# A helical minibinder on the strands of a DUF2807 protein

Our starting design was a 63-residue minibinder that laid its third and fourth helices across the strands of its target, a DUF2807 domain-containing protein from Flavobacterium.

Target sequence: MKNIHLAAILAVSSLAAAQQTKTFKTSGYDSVGVSGSYTVVFVHGSEGNITATGDQKDLDNLIVETEDGKLKIHPENRIKGGKRSVTVTVPVEAIEGVALSGSGSITSKDALKADEFNIALSGSGKIALNVNAKQLEAAMSGSGTIELSGNANKIESNLSGSGRIEAFDLKSATAEVNISGSGECELHCSEELTARISGSGRISYKGNPQKEDTKVVGSGRITKS

Starting binder: MSLLEKIIKAVKSNDYDKLEKILKKYLPKIDPEEIYYIQDKLLDKVDDDTVLDVRFLIEKIRR

Backbone model:
Amino acid sequence: MKNIHLAAILAVSSLAAAQQTKTFKTSGYDSVGVSGSYTVVFVHGSEGNITATGDQKDLDNLIVETEDGKLKIHPENRIKGGKRSVTVTVPVEAIEGVALSGSGSITSKDALKADEFNIALSGSGKIALNVNAKQLEAAMSGSGTIELSGNANKIESNLSGSGRIEAFDLKSATAEVNISGSGECELHCSEELTARISGSGRISYKGNPQKEDTKVVGSGRITKS
Amino acid sequence: MSLLEKIIKAVKSNDYDKLEKILKKYLPKIDPEEIYYIQDKLLDKVDDDTVLDVRFLIEKIRR
């Protein structure tokens, strides 16, 4: 056995470990929109110093900019069928919403606090956040996943398609859930639930709400866990 | 012409004032789930910057 195979393995491993870092300077933002296959991580910190790590060609294709207090993160050119290994670290102070379009992901190292907080997902990606809000809206279309933890006085969940909203760890008092399609929503509410399904979807809830107003049109189910 | 087709036409003609008028007229008349369905269908029709612009404009109008 010659050493050619081992040398090739080491060269590939060394190349795969190479990552570049790029910094973007922006103004402040009260909401963040992501489109594409990026991994976006929120951290607590002063807004406007955004870092991204990944292959140089992917960083060269990455646009990070603000417009009217909205931070936009998206590719300059969409590449079909490709995978991206770009992680974007976004410092936040007090954002009021996030939006993800496509197959990327949004997470936060810290809990987010707001009076009103809006979460929107279109496509096949994932949003996972810890949120403390008075009013929280989570909306999804497509096949992705929204995971929520924390607290809200009121949560509204709107789901169209086959995705999932997983919010058993988000304690709420009042919850409104609307599903059109075959998706699934899990939630926790302690006082009032309004739940509607049109189609084959499923709503599962905890918390023993004293008011329950549920309706299903189709073959879906609303189940107390 | 469907609401999705009206949105696409306004975006492709770069007429964001018309887009805002269309959205203000029609968003109150449809179920919330349909709003998000339309945004999902835009992913296949327009570029990423435009998808974000439409999403932010819808958020502004619903405020």

On helix 3, binder Tyr36 rested against target Ala139 and Asn158. On helix 4, binder Leu52 covered target Gly33, Val34 and Ser35, with binder Phe56 beside it, while binder Asp49 and Asp53 paired with target Lys72.

Every structure and outcome here came from computation, and no affinity was measured. Each candidate was built from and compared with the reference, the best design up to that point.

## Helix 4 and the serine-rich middle of the site

With D49M/L52A/R63K, predicted binding was greatly reduced. The model found no reliable placement for the binder, so there were no new contacts to inspect. Alanine would fill little of the space that Leu52 had occupied, and methionine could not keep the salt bridge to target Lys72, but the blame could not be apportioned.

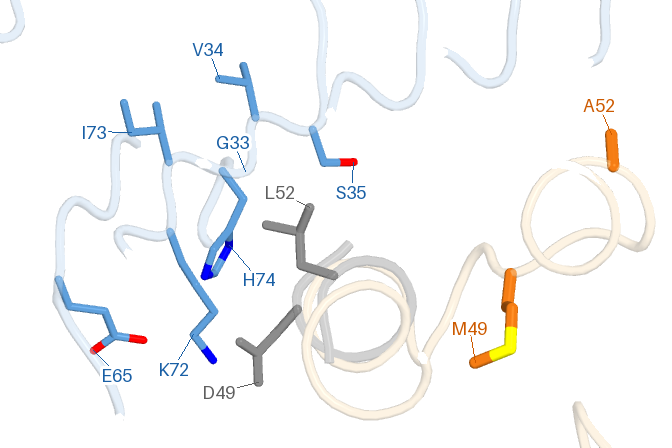
L52A/D49M laid onto the earlier pose near target Gly33, Ser35, Lys72 and His74, with old side chains gray, new ones orange and target residues blue. Throughout, dashed lines are the polar contacts of just the one model drawn; only those that persist from model to model count as bonds in the text.

P32V/V51M improved predicted binding and became the reference. Binder Val51 had only grazed target Ser101, whereas the longer methionine lay against target Ser122. Binder position 32 stayed at the fringe. Methionine's reach was a plausible explanation, though replacing a proline in helix 3 might also have mattered.

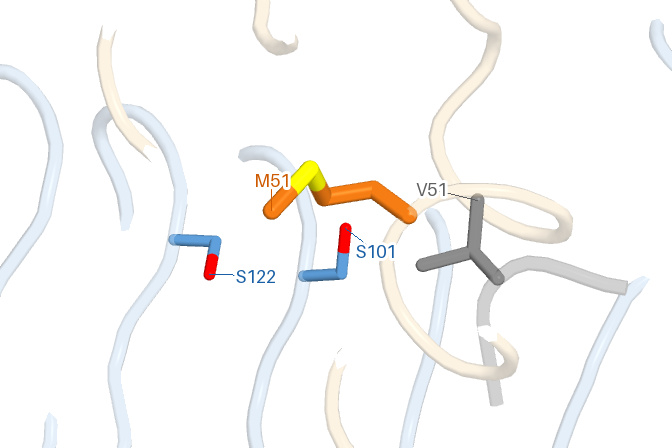
V51M beside target Ser101 and Ser122.

D40Y/R55M made the design far more likely to bind, by the model, and both edits were kept. Binder Tyr40 traded aspartate's hydrogen bond to the target backbone for broad contact with target Ser141, Gly142, Ser160 and Gly161. Binder Met55 gave up arginine's hydrogen bonds and settled against target Ala120 and Ser122. Such small residues leave a shallow surface, and covering it may have been worth more than polar bonds that compete with water.

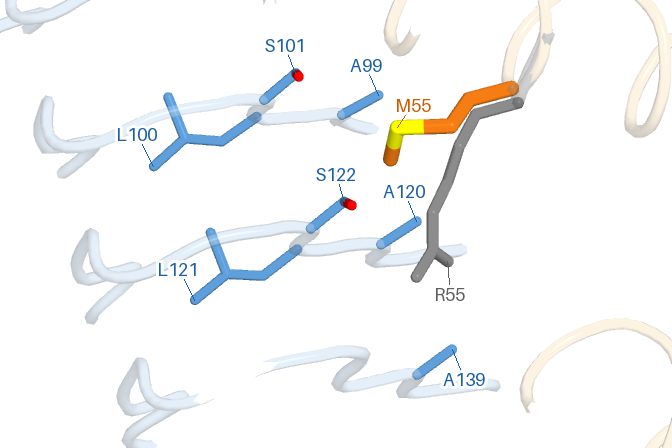
R55M among target Ala99, Ser101, Ala120, Leu121 and Ser122.

Predicted binding fell sharply with Y36K/L43Y/T50N. Binder Tyr36 had hydrogen-bonded to target Glu137 and Ser141 while covering Ala139 and Asn158; lysine kept only the Ala139 contact. New hydrogen bonds, from the backbone of binder Tyr43 to target Lys80 and from binder Asn50 to target Arg78, did not make up the difference. The lost ring was a likely cause, though it was never tested alone.

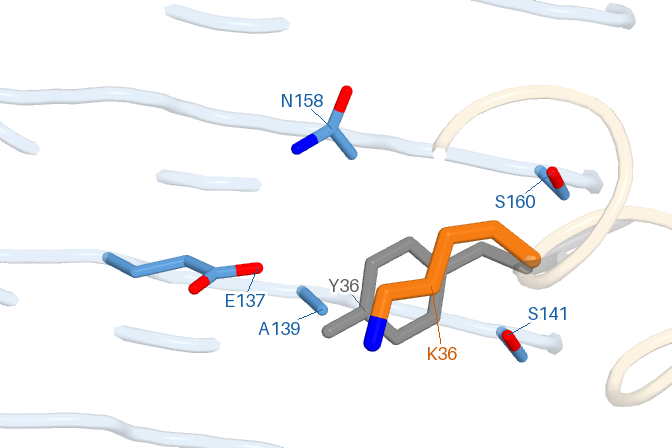
Y36K near target Glu137, Ala139, Ser141 and Asn158.

The candidate V32M/D48N was much less likely to bind, by the model. Binder Met32 remained peripheral. Binder Asn48 kept the backbone hydrogen bond to target Ser101 but lost touch with Gly102, and neighboring binder Asp49 lost its bonds to target Lys72 and His74. Asparagine is close to aspartate in size, which suggested that negative charge mattered near this basic part of the target.

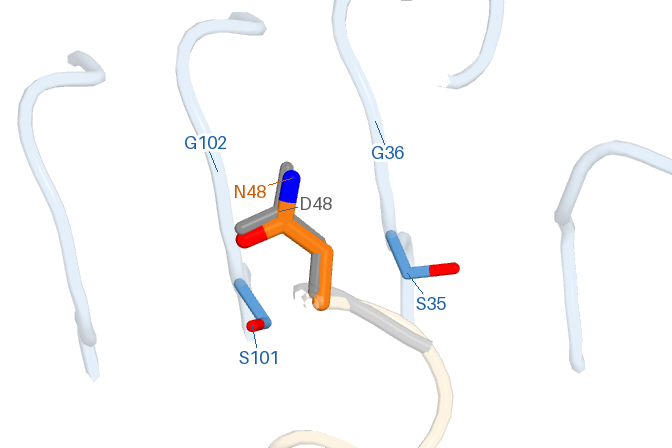
D48N beside target Ser35, Gly36, Ser101 and Gly102.

## Helix 3 along target Ser160 and Ser180

For E33Q/Y37E, predicted binding was improved, and this candidate took over as the reference. Binder Glu33 had sat near the like-charged target Glu176; neutral glutamine hydrogen-bonded to target Ser160 and the Leu159 backbone. Binder Tyr37 had hardly reached the surface, but glutamate there made hydrogen bonds with target Ser160 and Ser180. Less repulsion and better polar pairing could each have contributed.

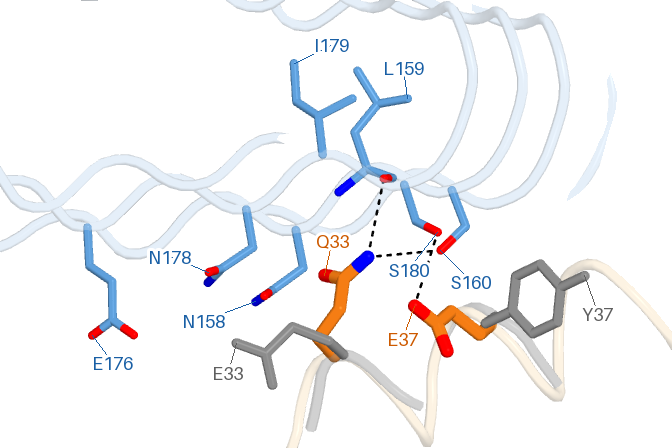
E33Q/Y37E near target Leu159, Ser160, Glu176 and Ser180.

Q33I/M51V/M55R reduced predicted binding. Binder Ile33 could not make glutamine's side-chain hydrogen bonds, binder Val51 fell short of target Ser122, and binder Arg55 kept target Ala120 while losing Leu121 and Ser122. This fit the idea that the methionines were useful cover, without separating their effect from that of position 33.

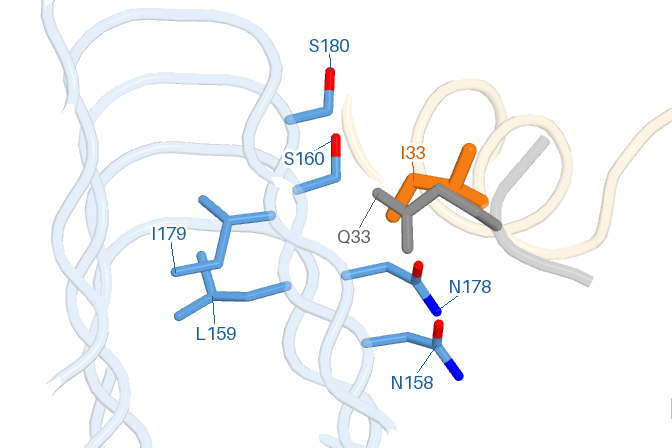
Q33I near target Leu159, Ser160, Asn178 and Ser180.

## The patch around target Gly33, and the rim at Glu137

After L52F/F56Y, the design was far less likely to bind, by the model, and had no dependable pose. In the reference, binder Leu52 and Phe56 shared the surface around target Gly33 and Lys72. Enlarging both might have crowded the helix off the strands, but there were no contacts to confirm it.

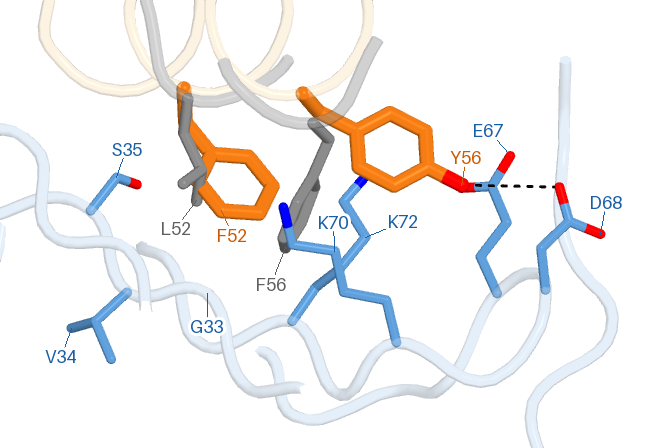
L52F/F56Y with target Gly33, Val34, Ser35, Lys70 and Lys72.

V32A/F56L left predicted binding essentially unchanged, so the reference stood. Binder Leu56 lost phenylalanine's contact with target Val32 and Gly33 but still lay along target Lys70 and Lys72, whose long carbon chains offer nonpolar surface. Binder Ala32 stayed marginal, and binder Gln33 lost its hydrogen bonds. Apparently position 56 did not require a ring.

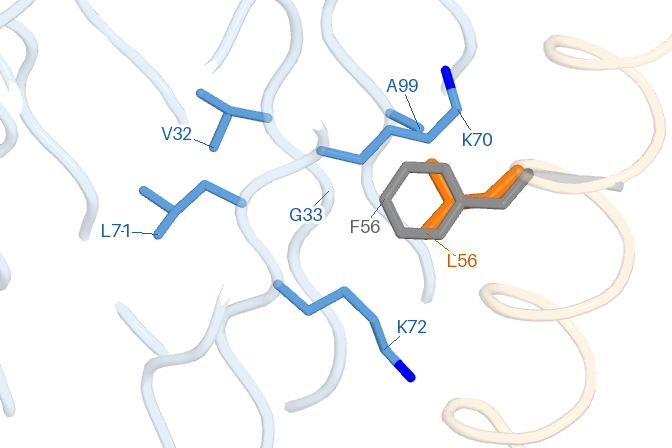
F56L beside target Val32, Gly33, Lys70 and Lys72.

Y40S/L52Y brought a large drop in predicted binding, and the model could not settle on a complex. Serine removed the ring that had covered target Gly142 and Gly161, while tyrosine put a bulky group where leucine had fitted over target Gly33. Either might have been enough.

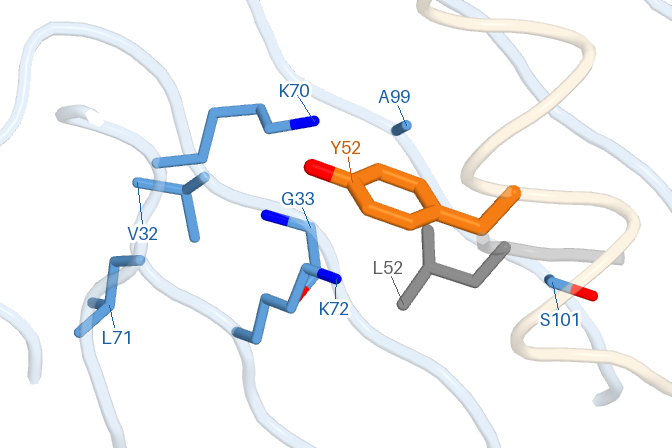
L52Y with target Gly33, Lys72, Ala99 and Ser101.

With V32K/Q33L, the design was about as likely to bind as before, by the model, and neither edit was retained. Binder Lys32 formed salt bridges with target Glu137 and Glu156. Binder Leu33 touched target Asn178 and Ser180 but lacked glutamine's hydrogen bonds. Gain and loss may have canceled, or both may have counted for little at the rim.

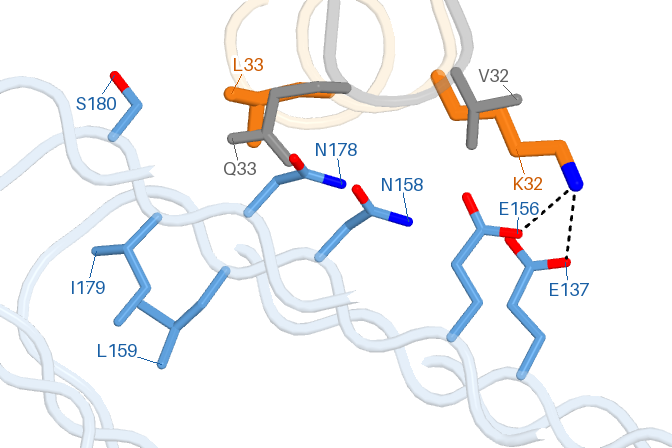
V32K/Q33L near target Glu137, Glu156, Asn178 and Ser180.

## The target's basic side, from Lys70 to Lys80

Predicted binding was reduced by L43Y/L52M. Binder Tyr43 added contact with target Gly102 and a backbone hydrogen bond to target Lys80, while binder Asp48 shifted from target Ser101 and Gly102 toward Ser35 and Lys80. Binder Met52 kept most of leucine's footprint but missed target Ala99. The larger ring may have displaced its neighbors, or unbranched methionine may have fitted less snugly.

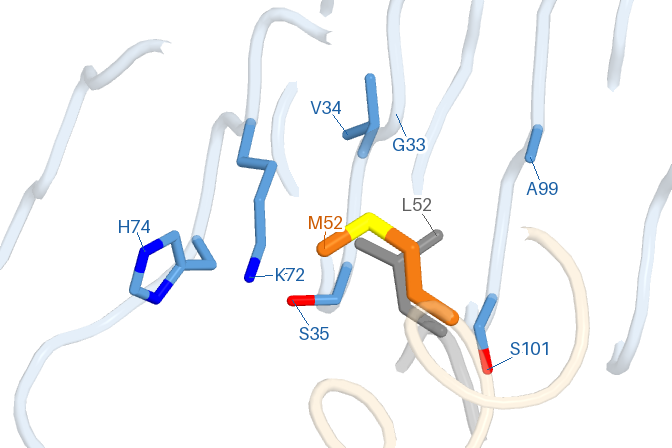
L52M over target Gly33, Val34, Ser35, Lys72 and Ala99.

D49M/D53R cut predicted binding severely. Binder Asp53 had formed a salt bridge with target Lys72, whereas arginine found no lasting partner. Binder Met49 leaned on target His74 and Arg78 but lost the hydrogen bond to target Ser35. Removing acids and adding a positive charge probably suited this basic surface poorly.

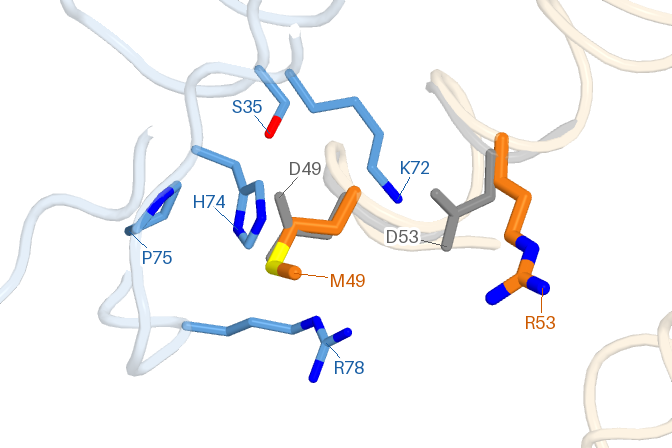
D49M/D53R near target Ser35, Lys72, His74 and Arg78.

The model rated L43I/F56H less likely to bind. Isoleucine branches closer to the backbone than leucine, and binder Ile43 merely brushed target Ser122 and Gly123. The more polar binder His56 kept only target Lys70, losing the Lys72 contact that both phenylalanine and leucine had made. Looser packing at either site could have explained the decline.

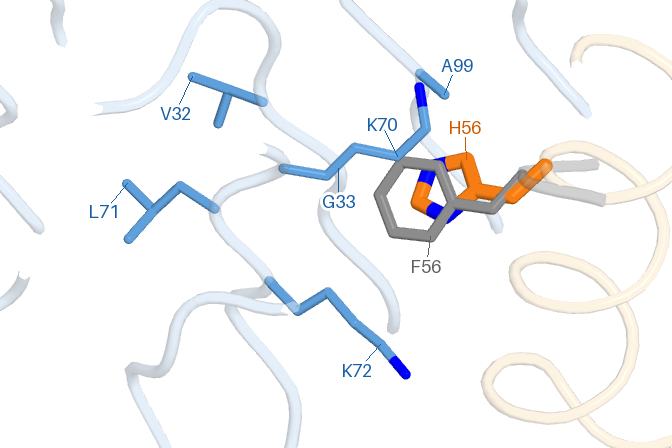
F56H beside target Val32, Gly33, Lys70 and Lys72.

Q39L/D49T/F56L improved predicted binding, and all three edits were carried forward. Binder Thr49 preserved the hydrogen bond to target Ser35 and the contact with His74, and added contact with target Arg78. Binder Leu56 again lay along target Lys70 and Lys72, while binder Leu39, like glutamine before it, scarcely met target Ser141. Elsewhere, binder Lys60 gained a salt bridge to target Asp68. Since F56L had also appeared in a neutral candidate, the gain could be assigned only to the combination.

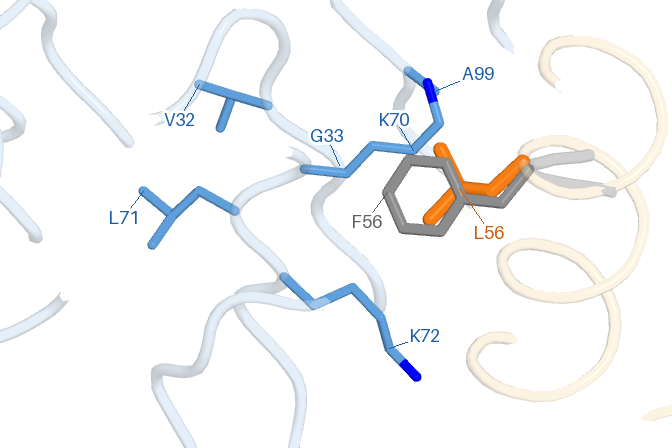
F56L near target Gly33, Lys70, Lys72 and Ala99.

## The whole interface

That candidate was the best overall, combining P32V/E33Q/Y37E/Q39L/D40Y/D49T/V51M/R55M/F56L. Its predicted binding was greatly improved over the start, and its interface was modelled with confidence.

Final binder: MSLLEKIIKAVKSNDYDKLEKILKKYLPKIDVQEIYEILYKLLDKVDDTTMLDVMLLIEKIRR

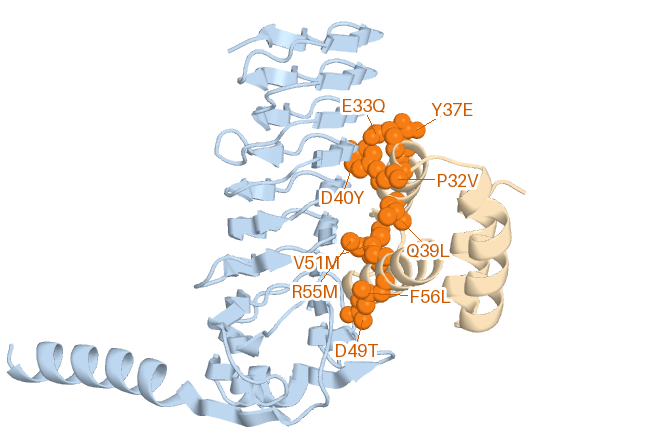
The final complex, with the target pale blue, the binder pale orange and side chains that differ from the start as orange spheres.

So what did this target want? Because edits always came in groups, the answer for any one position remained an inference. The predictions favored broad side chains over the target's glycines, alanines and serines: tyrosines at binder positions 36 and 40, methionines at 51 and 55, and leucines at 43 and 52. Binder position 56 accepted leucine or phenylalanine against the target's lysines.

Around that core, they favored acids at binder positions 48 and 53, facing target Lys80 and Lys72, and a small hydrogen-bonding residue at binder position 49 for target Ser35. Binder Gln33 and Glu37 suited the polar strands near target Ser180, although the glutamine appeared replaceable, and binder position 32 tolerated valine, alanine or lysine.

The predictions argued against candidates that replaced binder Leu52 or Leu43, stripped the rings from binder positions 36 or 40, or removed the negative charge at binder positions 48 or 53, even when new hydrogen bonds appeared elsewhere.